Client: How does an antibody grip a site where exposed backbone and acidic side chains need polar partners, while small hydrophobic patches beside them need covering? That is the problem on these strands and loops of a bacterial MOSC domain-containing protein.

The target is: MSGTITNIFIKSAVGGAMQPVNLAQALANKGLEGDANIGKRRRQVLLIEHETITEWGLAPGTVRENVTVRNLALAGLPEGTRLQVGSAVLEVTGDCAPCEFMDQLAAGLRAKSAGRRGTLCRVVTGGTFAIGELVGLAASVAAAG

The starting Fv is: VH: QVQLQESGPGLVKPSETLSLTCTVSGFSVSSYNVHWVRQAPGKGLEWLGVILRSGTTHYNTPFTSRLTISVDTSKNQFSLKLSSVTAADTAVYYCARSVDWALDHWGQGTLVTVSS VL: EIVLTQSPDFQSVTPKEKVTITCRASQSILSRLHWYQQKPDQSPKLLIKHASTLHSGIPSRFSGSGSGTDFTLTINSLEAEDAATYYCQQFNNLPLTFGQGTKLEIK

Predicted complex (target, then binder):
Amino acid sequence: MSGTITNIFIKSAVGGAMQPVNLAQALANKGLEGDANIGKRRRQVLLIEHETITEWGLAPGTVRENVTVRNLALAGLPEGTRLQVGSAVLEVTGDCAPCEFMDQLAAGLRAKSAGRRGTLCRVVTGGTFAIGELVGLAASVAAAG
Amino acid sequence: QVQLQESGPGLVKPSETLSLTCTVSGFSVSSYNVHWVRQAPGKGLEWLGVILRSGTTHYNTPFTSRLTISVDTSKNQFSLKLSSVTAADTAVYYCARSVDWALDHWGQGTLVTVSS
Amino acid sequence: EIVLTQSPDFQSVTPKEKVTITCRASQSILSRLHWYQQKPDQSPKLLIKHASTLHSGIPSRFSGSGSGTDFTLTINSLEAEDAATYYCQQFNNLPLTFGQGTKLEIK
Repeated sequence: MSGTITNIFIKSAVGGAMQPVNLAQALANKGLEGDANIGKRRRQVLLIEHETITEWGLAPGTVRENVTVRNLALAGLPEGTRLQVGSAVLEVTGDCAPCEFMDQLAAGLRAKSAGRRGTLCRVVTGGTFAIGELVGLAASVAAAG
Repeated sequence: QVQLQESGPGLVKPSETLSLTCTVSGFSVSSYNVHWVRQAPGKGLEWLGVILRSGTTHYNTPFTSRLTISVDTSKNQFSLKLSSVTAADTAVYYCARSVDWALDHWGQGTLVTVSS
Repeated sequence: EIVLTQSPDFQSVTPKEKVTITCRASQSILSRLHWYQQKPDQSPKLLIKHASTLHSGIPSRFSGSGSGTDFTLTINSLEAEDAATYYCQQFNNLPLTFGQGTKLEIK
């Protein structure tokens, strides 16, 4: 099963706004080039389903995700799951736990979003990806060279 | 072994549609992002667009209303259609593939002249 | 759209000389720049990836450096076969863009 990237966001400074981009570079064991989370161990890239964002009445980027995907279920993927994202390979490190930021977006959203607030990954293999590129389990989406 | 080859008419009349095909070998067209680039005589390189492995296209801004890039995986080919051409579209047209947005293999190029 | 401006447009060069070509981006592109060589009547050839990484099969006399907005391609002992036009290309954002080219000719 493969999904596609609908949006990409970079946080250019700690605490700063998410900046939309249409192309990103992933650096092995670091994260996305130019992103403020670079160098984190488990929280290098945050993915979320576009459908989930739409269900909550939010615009992409509002929950501060790096990559918004459609047509791929990410919630509940076990830690260690490998995802092919363009030419990069990411590994799931866990669920992003909702905090009171979510209630600031919409009343009751912190509780409603439990288990669905996004999927944290680290970069295993560096590469690039753009809006519209495939995302899927590494065995189901072959790397482009 | 990786090879790309452009084919199509060398002469196109103004206002008509320029149509080119790139036949590839040594790789599957469905496994790489593939691009069209052109070069007007005596001028520099101009990126036209890409079709991603997913089928999503991105076109350079001046061409968004005139350009269509498509793929035929069964023939291992991809194509370009540029509508409403003028003399300004006279160029050598290259197909290419990319890895990490680096165009690592190019076709030989084909000259298309737009003239009455 | 990101504009890349190369300098010089044209340079007459002597074999064995060190040659430097520059590429300036209209905004920061980090290290997201590739270099190409195009000999007369040939297709472009990839030389340098990610500003500084030599592509497979390219002679070591070629090198690249820079980040942000300012980038340099260096040929450290020009050979006659290096007479060509050189292009930089950014991949920081779509659309991809090329510099206008730098033509090197042998004196």

Consultant: It has to match each patch in both chemistry and size. All structures and outcomes here are computed predictions, with no assay behind them. Antibody residues carry HC or LC for heavy or light chain, numbered sequentially along each chain. Every variant is compared with the parent sequence, meaning the best design so far.

Client: What does HC R53I do in CDR-H2?

Consultant: It ranks far worse. Arginine hydrogen-bonds to the backbone of target G86 and A142 and rests against A144. Isoleucine keeps no stable contact, probably because it is shorter and has no side-chain donor. HC D100 also stops packing against target T128.

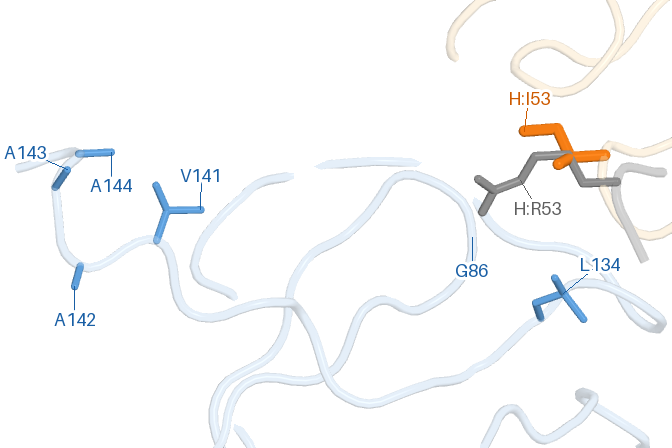
HC R53I near target G86, L134 and V141 to A144, with the old side chain gray, the new one orange and target residues blue. The close-ups each come from a single predicted structure, whose polar contacts are dashed; the text counts only contacts that most of the models share.

Client: And LC S31Y, in CDR-L1?

Consultant: The variant ranks about the same, so serine stays. Its hydrogen bond to target E33 gives way to a glancing contact from tyrosine. That bond seems dispensable, perhaps because LC R32 already forms a salt bridge with the same glutamate.

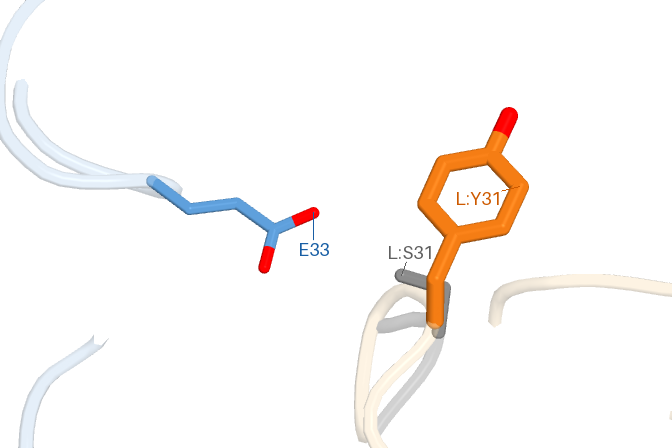
LC S31Y beside target E33.

Client: How about HC H58I, in CDR-H2?

Consultant: That ranks worse. Histidine lies against target I131 and hydrogen-bonds to its backbone, whereas isoleucine only grazes it. Bonds from HC T56 to target G132 and LC S31 to target E33 also disappear. New contacts elsewhere with target E133 and T128 apparently cannot compensate.

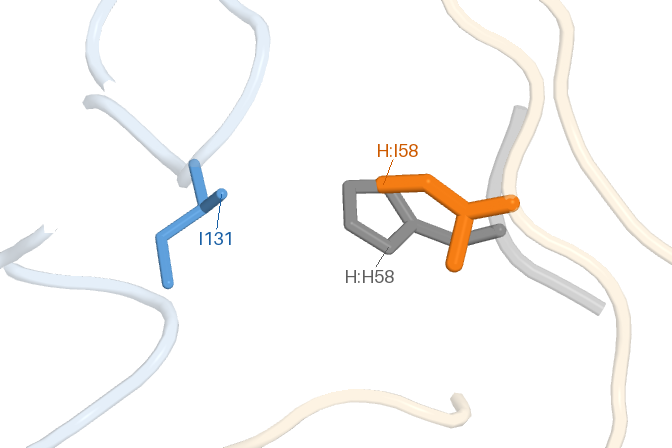
HC H58I beside target I131.

Client: What happens with LC L30V, in CDR-L1?

Consultant: It ranks roughly level and is not kept. Valine packs against target E33 as leucine does, so the smaller hydrophobe seems sufficient. Some heavy-chain contacts with target T128 and the LC S31 hydrogen bond drop out, at no evident cost.

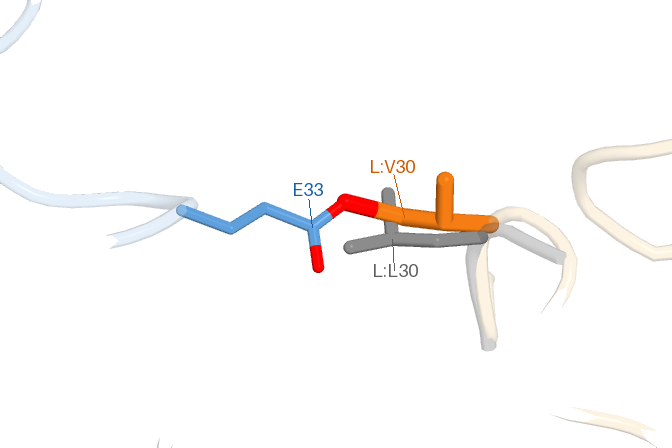
LC L30V at target E33, with the old binder superimposed on the new pose.

Client: What about HC S54N, in CDR-H2?

Consultant: This one ranks far worse. Serine hydrogen-bonds to the backbone of target G132 and sits against L134. With asparagine the antibody cannot be placed reliably, so there are no new contacts to interpret. The larger amide may not fit where the hydroxyl does.

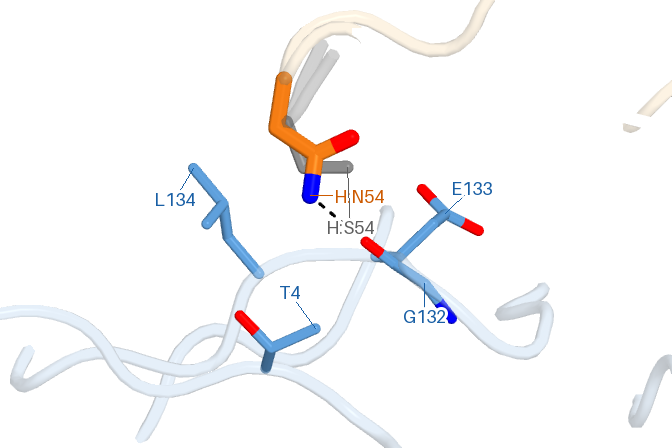
HC S54N near target T4, G132, E133 and L134.

Client: How does LC F91P fare in CDR-L3?

Consultant: Its ranking is essentially unchanged, and the parent sequence stands. Phenylalanine only brushes target L23, Q25 and T128, and proline brushes just L23, while heavy-chain contacts are both gained and lost. The phenyl ring appears to contribute little.

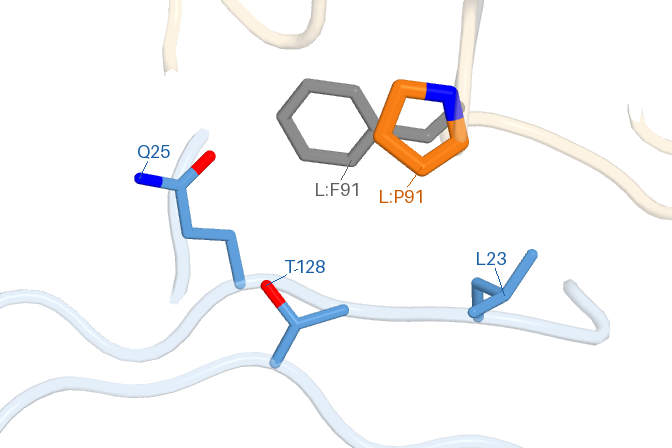
LC F91P near target L23, Q25 and T128.

Client: And HC L52R, in CDR-H2?

Consultant: It ranks far worse. Leucine lies across target G132 and E133. Arginine keeps that packing and adds a hydrogen bond to the backbone of target I131, but HC H58 loses its hold on that residue, and HC T56 no longer packs against target G132. The long side chain plausibly displaces its neighbours.

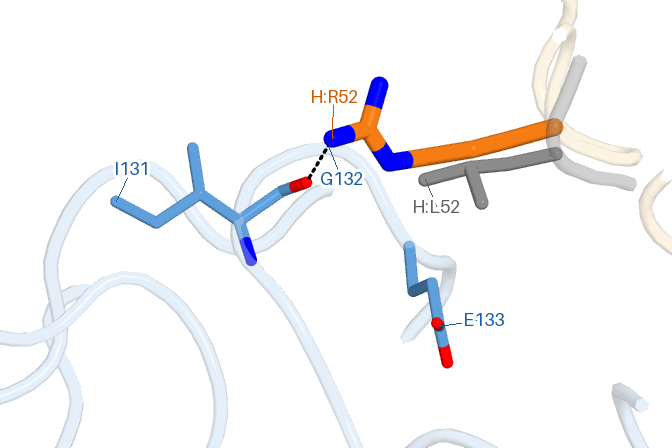
HC L52R beside target I131, G132 and E133.

Client: What does HC L52T do at the same position?

Consultant: Threonine also ranks far worse. It hardly reaches target E133 and loses the packing on G132, and the LC S31 hydrogen bond goes too. Glycine leaves the backbone exposed, and leucine may be the size that covers it without crowding.

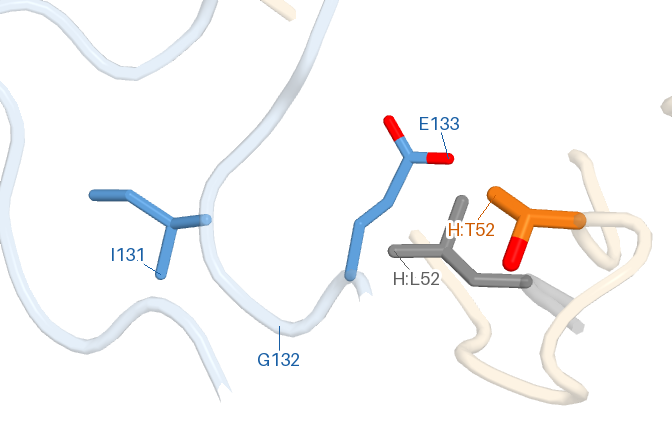
HC L52T beside target I131, G132 and E133.

Client: What about LC F91Y?

Consultant: It ranks better and becomes the parent sequence. Where phenylalanine makes only marginal contact, tyrosine hydrogen-bonds to target Q25. The added hydroxyl probably supplies the reach and polarity to engage that amide, which neither phenylalanine nor proline offers. The gain comes despite losing the bond from LC S31 to target E33.

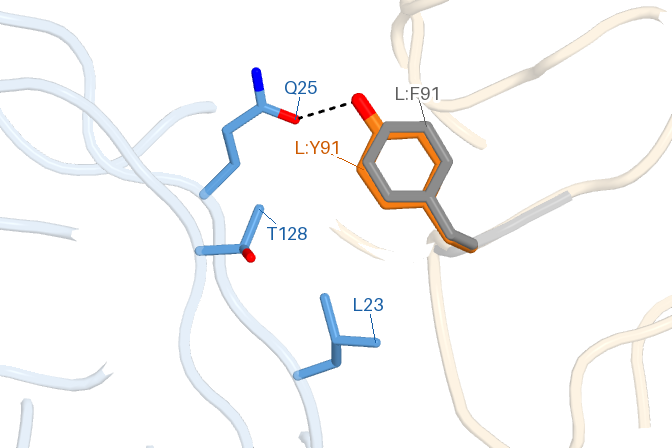
LC F91Y near target L23, Q25 and T128.

Client: And LC L94F, also in CDR-L3?

Consultant: This ranks better too, and is carried forward with LC F91Y. Leucine contacts target N22 and L23, with its backbone hydrogen-bonded to N22. Phenylalanine instead covers target L23 and A130, a nonpolar patch that likely suits a broad ring. Meanwhile, LC N93 shifts its hydrogen bond from the backbone of target N22 to the side chain.

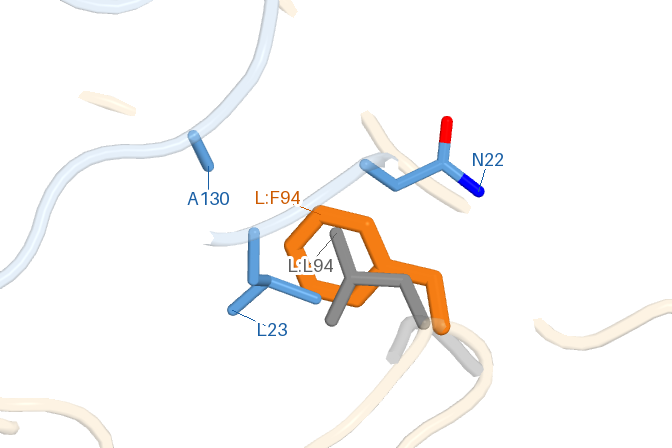
LC L94F near target N22, L23 and A130.

Client: What happens with LC F94Q?

Consultant: The variant ranks far worse. Glutamine gives up the packing on target L23 and A130 and finds no lasting partner, as might be expected of an amide facing hydrocarbon. LC R32 and LC Y91 pick up contact with target L23, but LC Y91 stops packing on target Q25, and HC W101 loses its hydrogen bond to target T128.

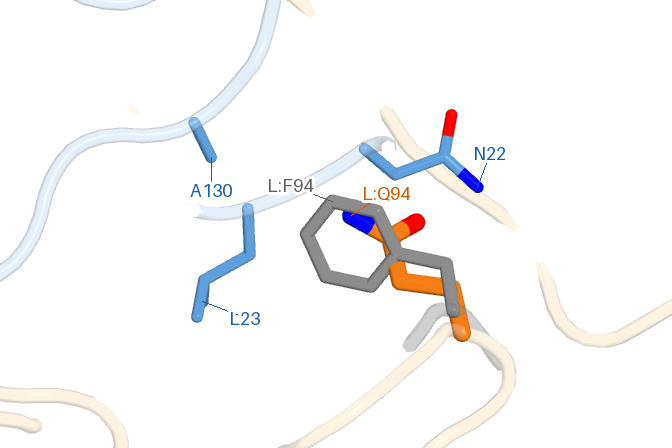
LC F94Q near target N22, L23 and A130.

Client: How does HC D100H fare in CDR-H3?

Consultant: It ranks far worse than the parent sequence. Aspartate hydrogen-bonds to target S87 and T128 and packs against the latter. Histidine retains only the bond to target S87. A compact carboxylate can accept bonds from both hydroxyls, an arrangement the imidazole ring apparently cannot reproduce.

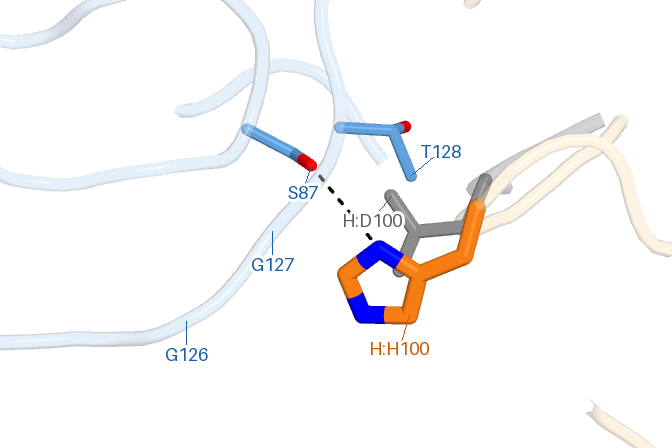
HC D100H near target S87, G126, G127 and T128.

Client: Back in CDR-H2, what does HC S54Y do?

Consultant: Tyrosine ranks far worse. It still touches target L134, but serine's bond to the G132 backbone is gone. Its hydroxyl presumably sits too far out to substitute. Added light-chain contacts with target N22 do not rescue the variant.

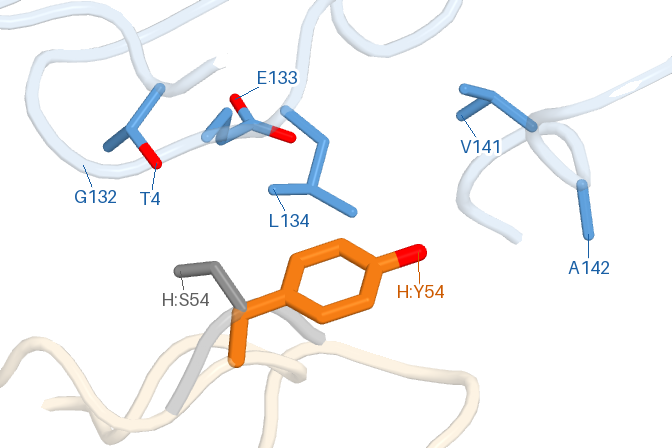
HC S54Y near target T4, G132 to L134, V141 and A142.

Client: And HC S54W?

Consultant: Again the variant ranks far worse. Tryptophan lies against target E133 and L134, and the same light-chain contacts with target N22 appear, yet the bond to target G132 is lost. Together with asparagine and tyrosine, this suggests that the position needs a small donor close to the strand.

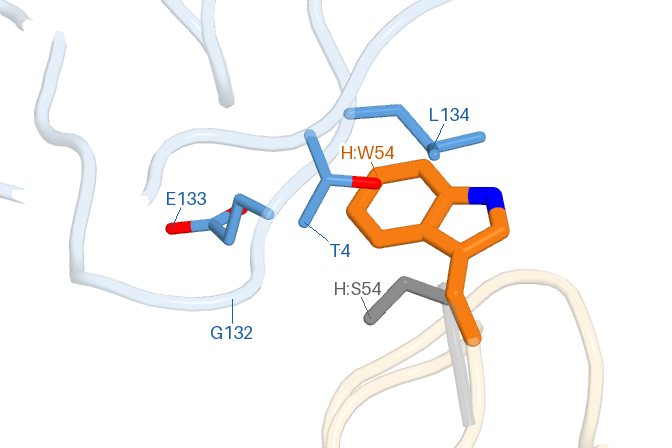
HC S54W near target T4, G132, E133 and L134.

Client: How does HC L52R do on the current parent sequence?

Consultant: It ranks far worse here as well. Leucine's packing on target G132 and E133 gives way to a complex too uncertain to interpret. LC F91Y/L94F evidently does not make this arginine tolerable.

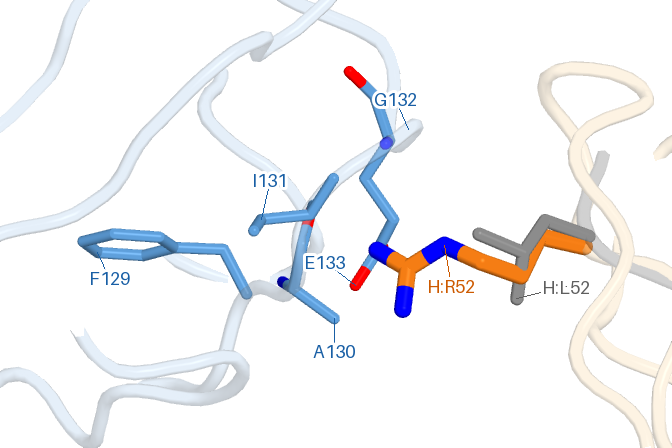
HC L52R near target F129 to E133, with the variant superimposed on the earlier design's pose.

Client: What about HC N33R, in CDR-H1?

Consultant: That ranks better and is kept. Asparagine scarcely reaches target E133. Arginine forms a salt bridge with it and hydrogen-bonds to both the side chain and backbone of target T128. HC D100 also gains a bond to that backbone. Length and positive charge probably help together, letting the guanidinium group span the two target residues.

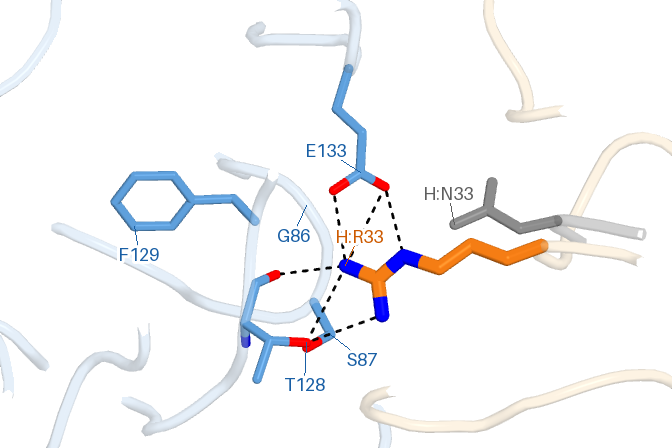
HC N33R near target G86, S87, T128, F129 and E133.

Client: Which design is best overall?

Consultant: The one combining HC N33R with LC F91Y/L94F. It ranks far better than the start, and its interface is predicted with confidence.

Its sequence is: VH: QVQLQESGPGLVKPSETLSLTCTVSGFSVSSYRVHWVRQAPGKGLEWLGVILRSGTTHYNTPFTSRLTISVDTSKNQFSLKLSSVTAADTAVYYCARSVDWALDHWGQGTLVTVSS VL: EIVLTQSPDFQSVTPKEKVTITCRASQSILSRLHWYQQKPDQSPKLLIKHASTLHSGIPSRFSGSGSGTDFTLTINSLEAEDAATYYCQQYNNFPLTFGQGTKLEIK

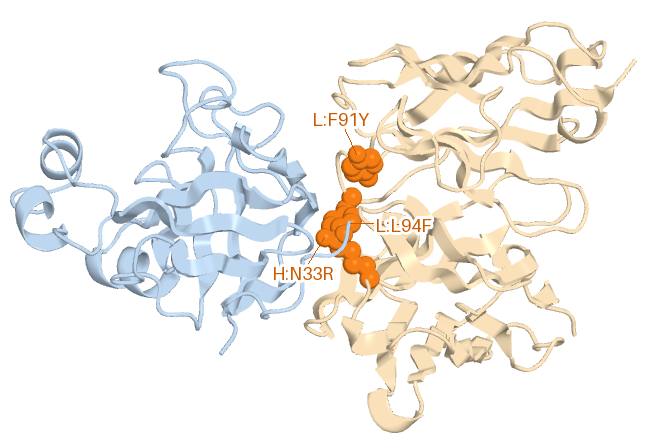
The final complex, with the target pale blue, the binder pale orange and side chains that differ from the start as orange spheres.

Client: So what does this target want from a binder?

Consultant: The predictions favor a close fit along target I131 to L134. That means leucine at HC 52 for packing, with the small HC S54, HC T56 and HC H58 bonding to exposed backbone. Arginine is preferred over isoleucine at HC 53, although in the final model it only packs against target L134, so its role is less clear.

Around target S87, T128 and E133, they favor a compact carboxylate at HC 100 and a long cation at HC 33. Target L23 and A130 suit aromatic cover from LC F94 and the unvaried HC W101, while target Q25 suits a hydroxyl-bearing ring at LC 91. LC R32, also unvaried, pairs with target E33, and nearby LC 30 and LC 31 tolerate the mutations tried.

The predictions argue against enlarging HC S54, putting arginine or threonine at HC 52, swapping the backbone-binding HC H58 for a hydrophobe, replacing HC D100 with histidine, or facing the nonpolar patch with an amide at LC 94.